How does a binder grip a surface that offers little to hold? The site on this methylated-DNA--[protein]-cysteine S-methyltransferase from Planctomycetota mixes small alanines and serines with a few larger hydrophobic residues, all bordered by charged groups that are comfortable in water. Our candidate is a helical minibinder of 90 residues. Every structure and binding effect described here is computed rather than measured.

The target sequence: MGQRDNSANSNQQMSIFLTDLGWMGLTGNGNHVYRLTVGHSSDGEVRESICKQQATDHNPPPADADWFPNLRRRLQKYGQGEYVDFSDVQVAFSKLTAFQESVISATRAIEYGQTVSYGELAELAGYPRAARAVGTVMSSNPFPILIPCHRVVASGGKLGGYSAPQGISLKENLLAMEAEAVRG

The starting binder: ERFSPEEAERRLRRFAEAAERGDLREQRRILEELRQRMGLPERQLGNLERLLERLSSRGIPPDSRIGRFILRVARVIIRNFGLPAALARQ

Backbone model:
């Protein structure tokens, strides 16, 4: 379940744009991202996804605006198969435990085209026996791609689960895209 | 007085160099500077310190695969949890 900074709830901005990975929706305020939703068939599906996930009490969704043009362009380039490092992007979490923060920070450090296992990530995060709990953190990631949970895989090369609403097929697509890019 | 992101990055490089040559005194001094001047919330500072201490206490070369990963995690912590207003202005 994604979390946002409560102070920014009423001033949220939304950008909807097409990439080679499908339509994406990017919400946030200033340079802070509140949510990224990916892999949609249309801009209407993006709007619907954002409205449902915000659990709004009748507020209309924000108008579509290119409020973070640098990140939009980087996401579009990433969708084309280019190397892009998103570890600098400010994402808004609230109420994370120390464990969750460590796992997220370690996940964000996994480089493009690389993978680690859930067990390896748990060890790198400083909690060496917590592989199952790492999976729980990955399953609730509200920032697919920006926090590259698709790069965390089960031992023996199995994919494991994927937390984004787009499911395991998005994970397969992202991994295949990155693997092709580093070979080419 | 708090470190800018660039100053924090320079401290991480110096820590890696000190760890590579086994200079425990310099490593401890840099950790204290980071503790005093990063402006991280206490939890994040603890995460950063535990991470960096793995380079020194476990003898992990900073230019190894694991050492480079540890330093990337440290940079992520600094970028994502450092004080935004003070660092942005200074």
């Amino acid at each position: 379940m994604g979390q946002r900074d409560n102070s920014a709830n009423s001033n949220q901005q939304m950008s909807i744009f097409l990439t080679d990975l499908g339509w994406m929706g990017l919400t946030g305020n200033g340079n802070h991202v509140y949510r990224l939703t990916v892999g949609h068939s249309s801009d209407g599906e993006v709007r619907e996804s954002i409205c449902k996930q915000q659990a709004t009490d009748h507020n209309p969704p924000p108008a579509d605006a290119d409020w973070f043009p640098n990140l939009r362009r980087r996401l579009q380039k990433y969708g084309q198969g280019e190397y892009v490092d998103f570890s600098d992007v400010q994402v808004a979490f609230s109420k994370l435990t120390a464990f969750q923060e460590s796992v997220i920070s370690a996940t964000r450090a996994i480089e493009y085209g690389q993978t680690v296992s859930y067990g390896e990530l748990a060890e790198l995060a400083g909690y060496p026996r917590a592989a199952r709990a790492v999976g729980t953190v990955m399953s609730s990631n509200p920032f697919p791609i920006l926090i590259p949970c698709h790069r965390v895989v089960a031992s023996g090369g199995k994919l494991g689960g994927y937390s984004a609403p787009q499911g395991i097929s998005l994970k397969e697509n992202l991994l295949a895209m990155e693997a092709e890019a580093v070979r080419g | 007085e708090r470190f800018s992101p660039e100053e924090a990055e320079r401290r991480l490089r110096r820590f890696a160099e000190a760890a590579e040559r086994g200079d425990l005194r310099e490593q401890r001094r840099i950790l204290e500077e980071l503790r005093q001047r990063m402006g991280l919330p206490e939890r994040q500072l603890g995460n950063l310190e535990r991470l960096l201490e793995r380079l020194s206490s476990r003898g992990i070369p900073p230019d190894s695969r694991i050492g480079r990963f540890i330093l990337r995690v440290a940079r992520v912590i600094i970028r994502n949890f450092g004080l935004p207003a003070a660092l942005a202005r200074q």

Each round mutates the incumbent, the best binder so far, and is judged against it. Mutations carry forward only when the variant becomes the new incumbent.

## Round 1: R72W/R79S

Binder R72 forms a salt bridge with target E111 and a hydrogen bond to the target's A109 backbone, while binder R79 meets target D88 and Q90. What happens when R72W/R79S replaces both arginines?

The pair is predicted to be very harmful, and no reliable bound arrangement emerges. Lost polar contacts or tryptophan's bulk could be responsible, but we cannot separate the two mutations.

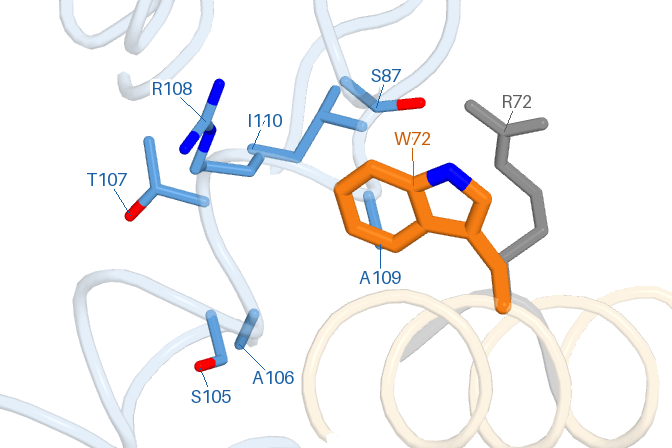
R72W is overlaid on the earlier pose near target R108 and A109, with the old side chain gray, the new one orange and target residues blue. Throughout, dashed lines are the polar contacts of just the one model drawn; the text counts only contacts that most of the models share.

## Round 2: R50Q/R54Q

On the binder's third helix, R50 has no lasting partner, and R54 hydrogen-bonds to the backbone of target L124. What does removing their charges with R50Q/R54Q do?

It is predicted to be harmless, though the incumbent stays. Binder Q54 keeps the bond, Q50 grazes target A125 and G126, and binder R58 gains a salt bridge to target E123. A neutral donor seems sufficient here.

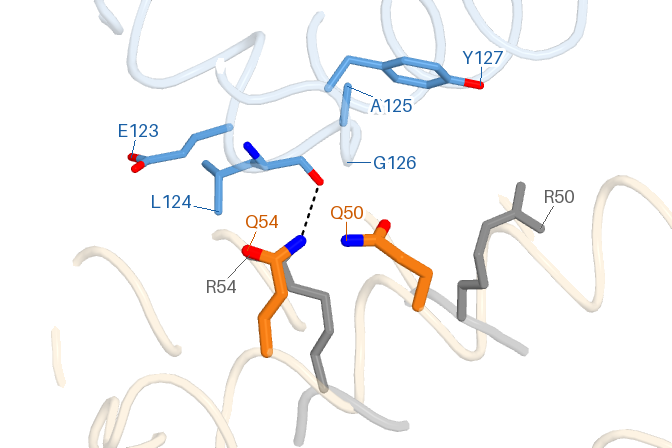
R50Q/R54Q is shown beside target E123, L124, A125 and G126.

## Round 3: R54V

Suppose that same donor to target L124 becomes a small hydrophobic residue. How does R54V fare?

We expect a weaker binder. V54 makes no lasting contact, and since valine's side chain cannot donate a hydrogen bond as arginine and glutamine can, the missing bond is the likely cause.

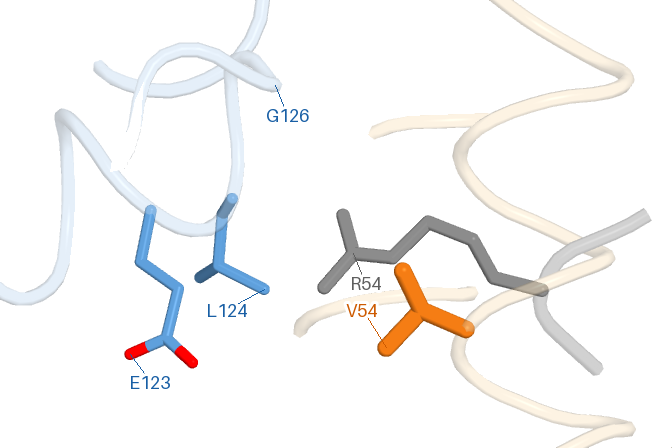
R54V appears with target E123, L124 and G126.

## Round 4: E20R/L52F

Neither E20 nor L52 of the binder consistently touches the target. Does E20R/L52F, reversing a charge and adding a ring, matter?

Predicted binding is essentially unchanged. Neither new residue engages the target, which probably explains the indifference.

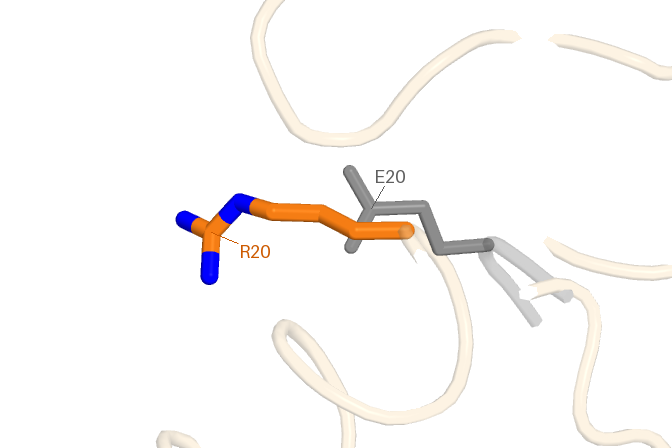
E20R is shown with no target residue close enough to draw.

## Round 5: R72A

Return to binder R72, partner of target E111 and A109. What follows when R72A trims it to a methyl group?

The mutation is predicted to be harmless. The binder shifts, and its A72 only brushes target A109. Perhaps the salt bridge earns little because both charges must shed water to form it.

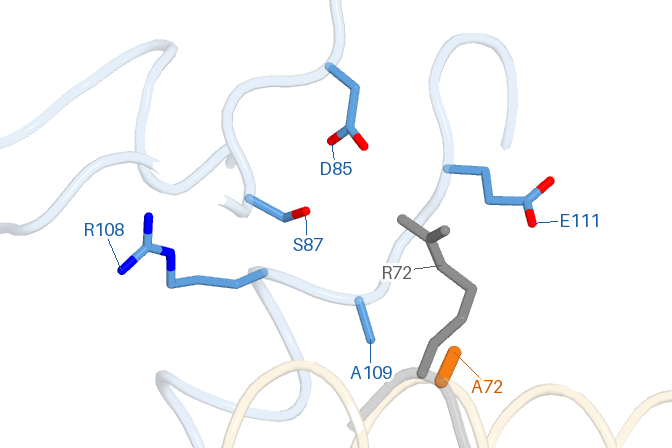
R72A is seen near target R108, A109 and E111.

## Round 6: R43W/R72E

Binder R43 pairs with target E101 and hydrogen-bonds to the target's L96 backbone; binder R72 pairs with target E111. What would you expect of R43W/R72E?

It is predicted to impair binding severely, leaving no trustworthy pose. Tryptophan cannot replace the salt bridge, and the new glutamate may repel target E111. Either could contribute.

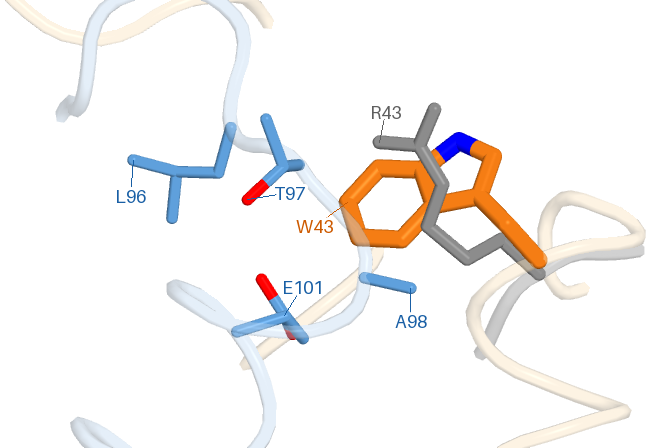
R43W is drawn with target L96, T97, A98 and E101.

## Round 7: R43E/N80Y

Binder N80 hydrogen-bonds to target R108, and binder R43 faces target E101. Where does R43E/N80Y lead?

This variant is expected to be a much weaker binder, and it cannot be placed with confidence. Charge repulsion at binder position 43 and crowding at 80 are both plausible.

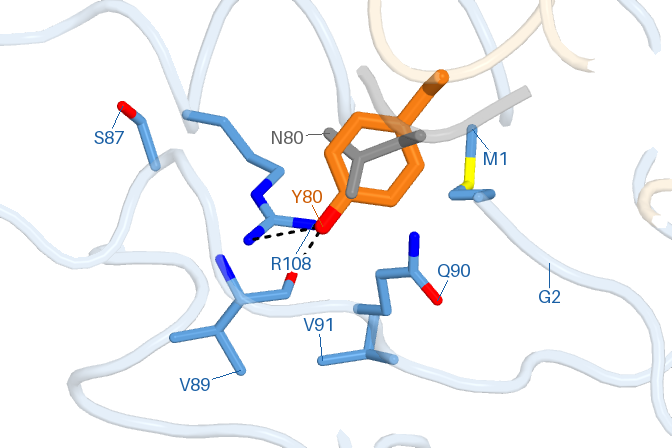
N80Y is shown near target S87, V89, Q90 and R108.

## Round 8: V76T

V76, on the binder's fourth helix, rests against target S105, R108 and A109. V76T keeps its shape but exchanges a methyl for a hydroxyl. Does the site notice?

The exchange is predicted to be very harmful, with no dependable pose. The likely lesson is that this spot needs a nonpolar group, since burying a hydroxyl without a good partner is costly.

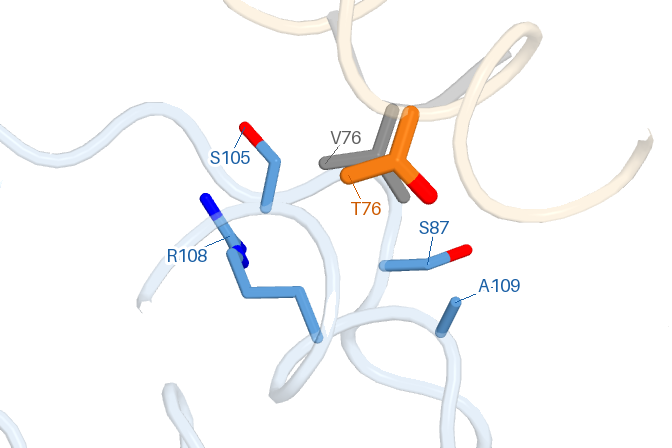
V76T appears beside target S105, R108 and A109.

## Round 9: Q44H/R79V

Binder Q44 hydrogen-bonds to target E101, and binder R79 contacts target D88 and Q90. How about Q44H/R79V?

Together they are predicted to impair binding. H44 keeps the bond, but V79 only skims its neighbors, and binder R43 loses its bond to target L96. Those losses may explain the decline, though neither mutation is isolated.

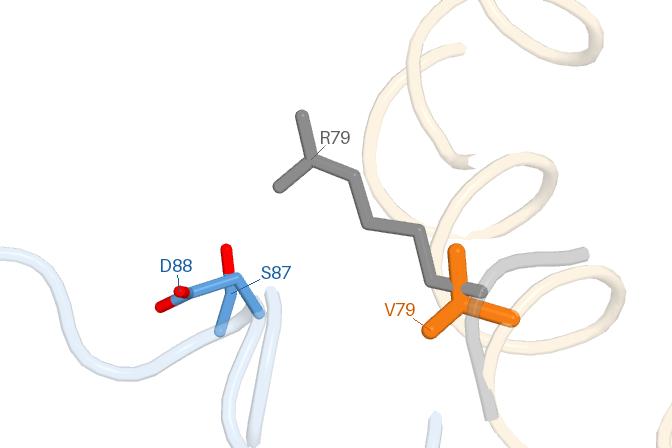
R79V is drawn next to target S87 and D88.

## Round 10: V73I

Binder V73 lies over target S105, A106 and A109. What does one more carbon, through V73I, do?

It is predicted to improve binding greatly, and this variant becomes the incumbent. I73 retains those neighbors and also reaches target L124, while binder F69 trades target A106 for V116. Isoleucine probably fills space left by the target's small side chains, burying more nonpolar surface.

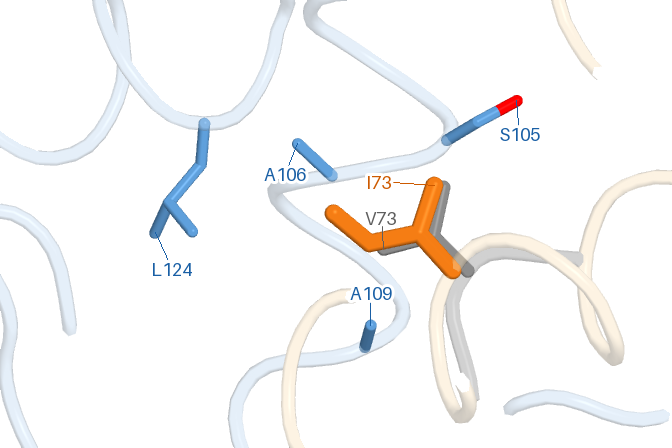
V73I is shown among target S105, A106, A109 and L124.

## Round 11: L51M

Binder L51 makes only glancing contact with target L124. Does the longer, more flexible side chain of L51M change anything?

Predicted binding stays about level, so leucine remains. M51 settles against target A125, but this contact apparently adds little.

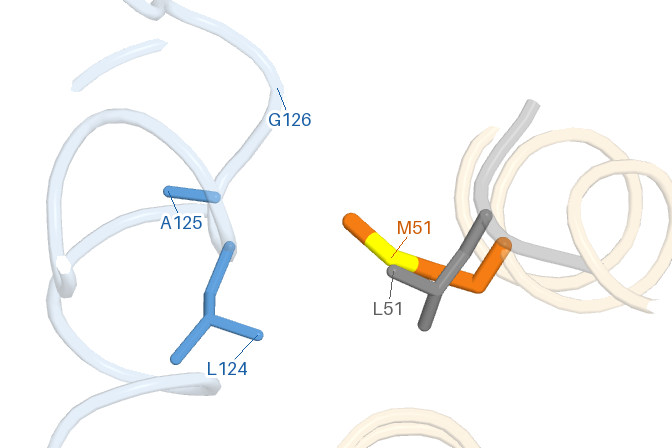
L51M is seen with target L124, A125 and G126.

## Round 12: F81Y

Binder F81 lightly touches target E101 and S105. What comes of adding a hydroxyl with F81Y?

The addition is predicted to be harmless, without benefit. Tyrosine touches the same residues just as lightly, suggesting that its hydroxyl finds no useful role.

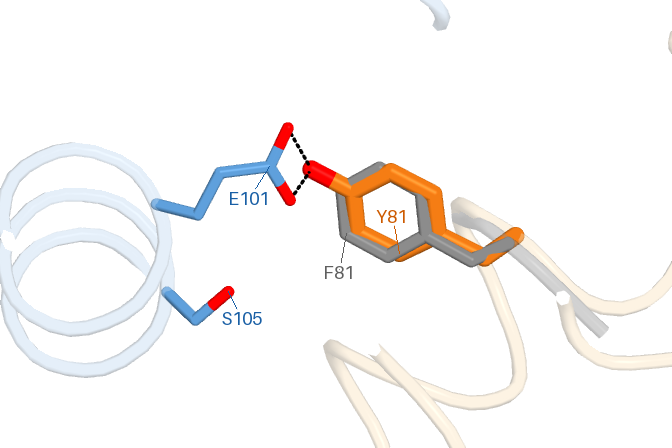
F81Y appears near target E101 and S105.

## Round 13: R65H

Binder R65 belongs to the fourth helix but has no persistent target partner. How does R65H compare?

We expect an equally strong binder. Histidine also stays unengaged, so there is presumably little to gain or lose.

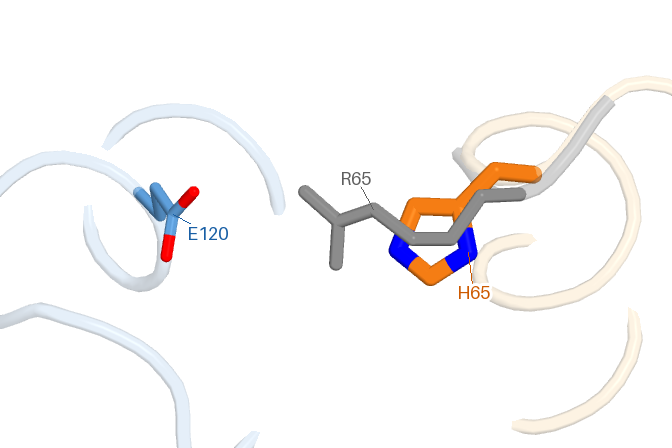
R65H is drawn with target E120.

## Round 14: I66R/R79L

In the incumbent, I66 just grazes target L124, while binder R79 hydrogen-bonds to target S87 and leans on target D88. What happens when I66R/R79L adds one charge and removes another?

The pair is predicted to be helpful and joins V73I in the new incumbent. R66 forms a salt bridge with target E123, L79 bonds through its backbone to target Q90, and binder N80 gains a bond to the target's S87 backbone. Better polar pairing may explain the gain, but neither mutation can claim it alone.

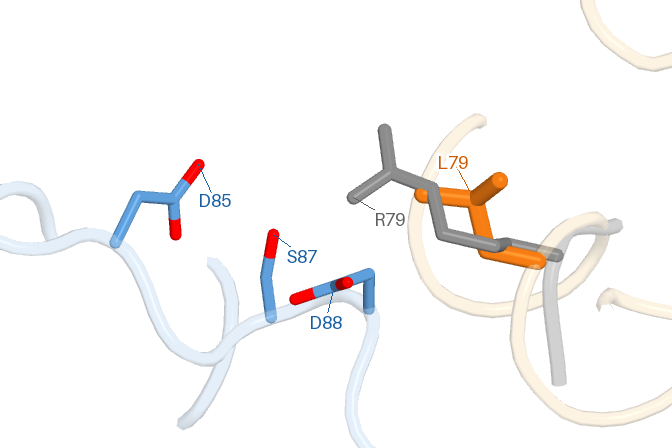
R79L is shown beside target D85, S87 and D88.

## Round 15: R37N/F81Y

Binder R37 has no regular target contact, and binder F81 now rests on target M1. What does R37N/F81Y do in this setting?

Its predicted effect is neutral. N37 stays unengaged, and Y81 leaves target M1 and merely brushes target S105, so the old contact seems dispensable.

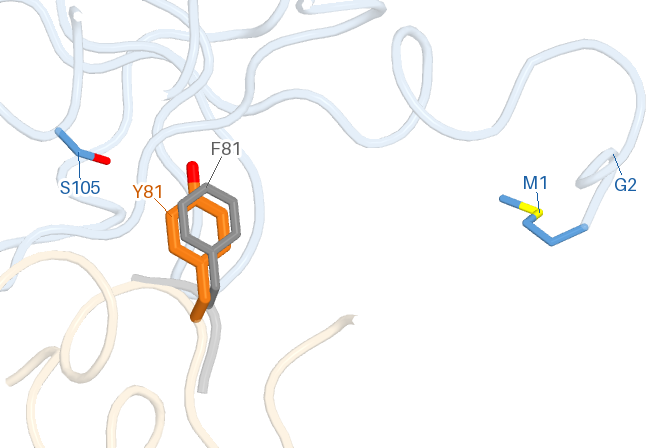
F81Y is seen with target M1, G2 and S105.

## Round 16: L51V

Binder L51 still only skims target L124. What if L51V shortens it?

Shortening is predicted to be harmful. V51 loses touch and the binder shifts, gaining hydrogen bonds elsewhere but losing its R54 bridge to target E123 and its N80 bond to target S87. Leucine and methionine may have the reach to support the pose where valine does not.

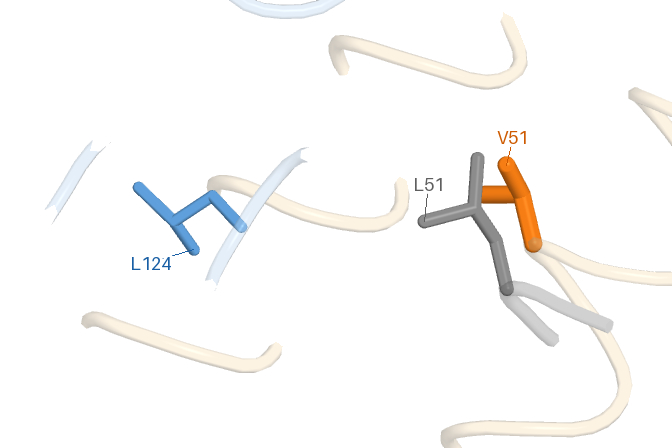
L51V is drawn near target L124.

## Round 17: I70L/I77M

Binder I70 lightly contacts target L124, as binder I77 does target S105. Both stay hydrophobic in I70L/I77M, so how does it fare?

The result is expected to be a weaker binder. L70 remains marginal and M77 rests against target S105, but binder R54 loses its bridge to target E123. Altered branching may disturb helix packing, though the contacts do not settle the cause.

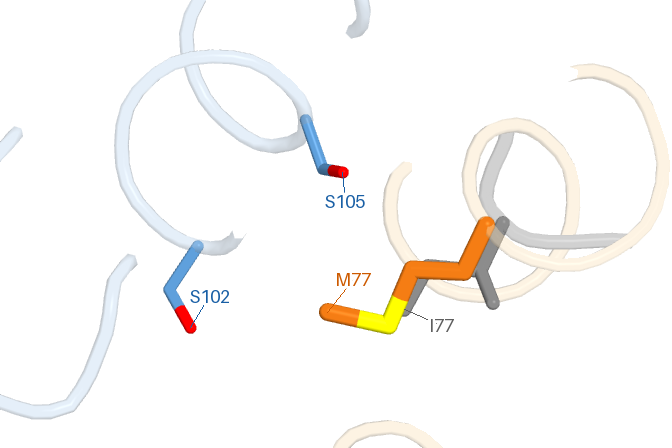
I77M appears beside target S102 and S105.

## Round 18: F69I/V76M

Binder F69 spans target A109, I110, V116 and L124, and binder V76 covers target S105, R108 and A109. What does reshaping both with F69I/V76M bring?

It is predicted to impair binding sharply. I69 reaches only target L124, while M76 exchanges target S105 for S87. Losing the ring's broad coverage is a plausible cause, although methionine may also fit poorly.

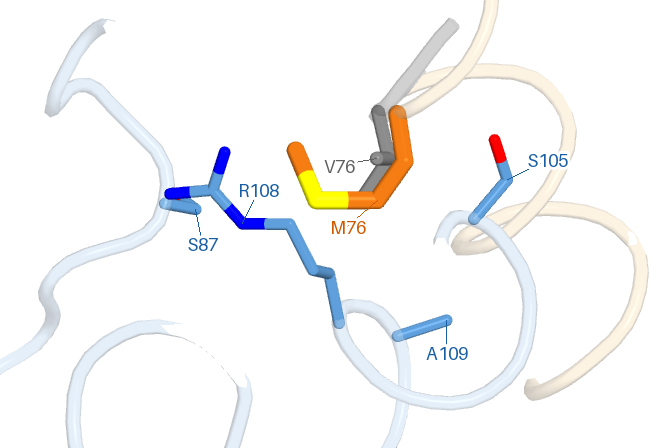
V76M is shown among target S87, S105, R108 and A109.

## What the target asks of a binder

The best design overall carries I66R/V73I/R79L. Its interface is modelled with confidence, and it is expected to be a much stronger binder than the start.

Its sequence: ERFSPEEAERRLRRFAEAAERGDLREQRRILEELRQRMGLPERQLGNLERLLERLSSRGIPPDSRRGRFILRIARVIILNFGLPAALARQ

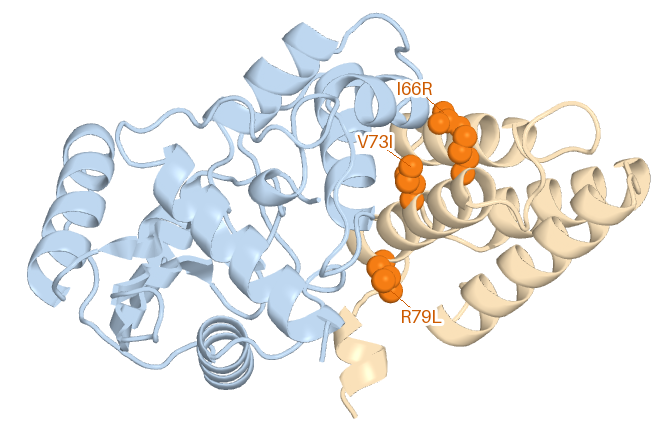
The final complex shows the target in pale blue and the binder in pale orange, with the I66R/V73I/R79L side chains as orange spheres.

The predictions favor a closely fitted nonpolar center on the binder's fourth helix, covering the target from S105 and A109 across to L124. That means a broad ring at 69, valine at 76 and isoleucine at 73, the only mutation to give a gain by itself.

Around that center, they favor binder R43 and Q44 facing target E101, a hydrogen-bond donor at 54 for the target's L124 backbone, and binder N80 beside target R108 and S87. Binder R66, facing target E123, is favored together with L79, while the salt bridge from binder R72 appears optional.

They argue against a hydroxyl at binder position 76 and valine at 51 or 54. Replacing binder R43, F69 or N80, or putting tryptophan or glutamate at 72, also looks risky, though that evidence comes only from paired mutations.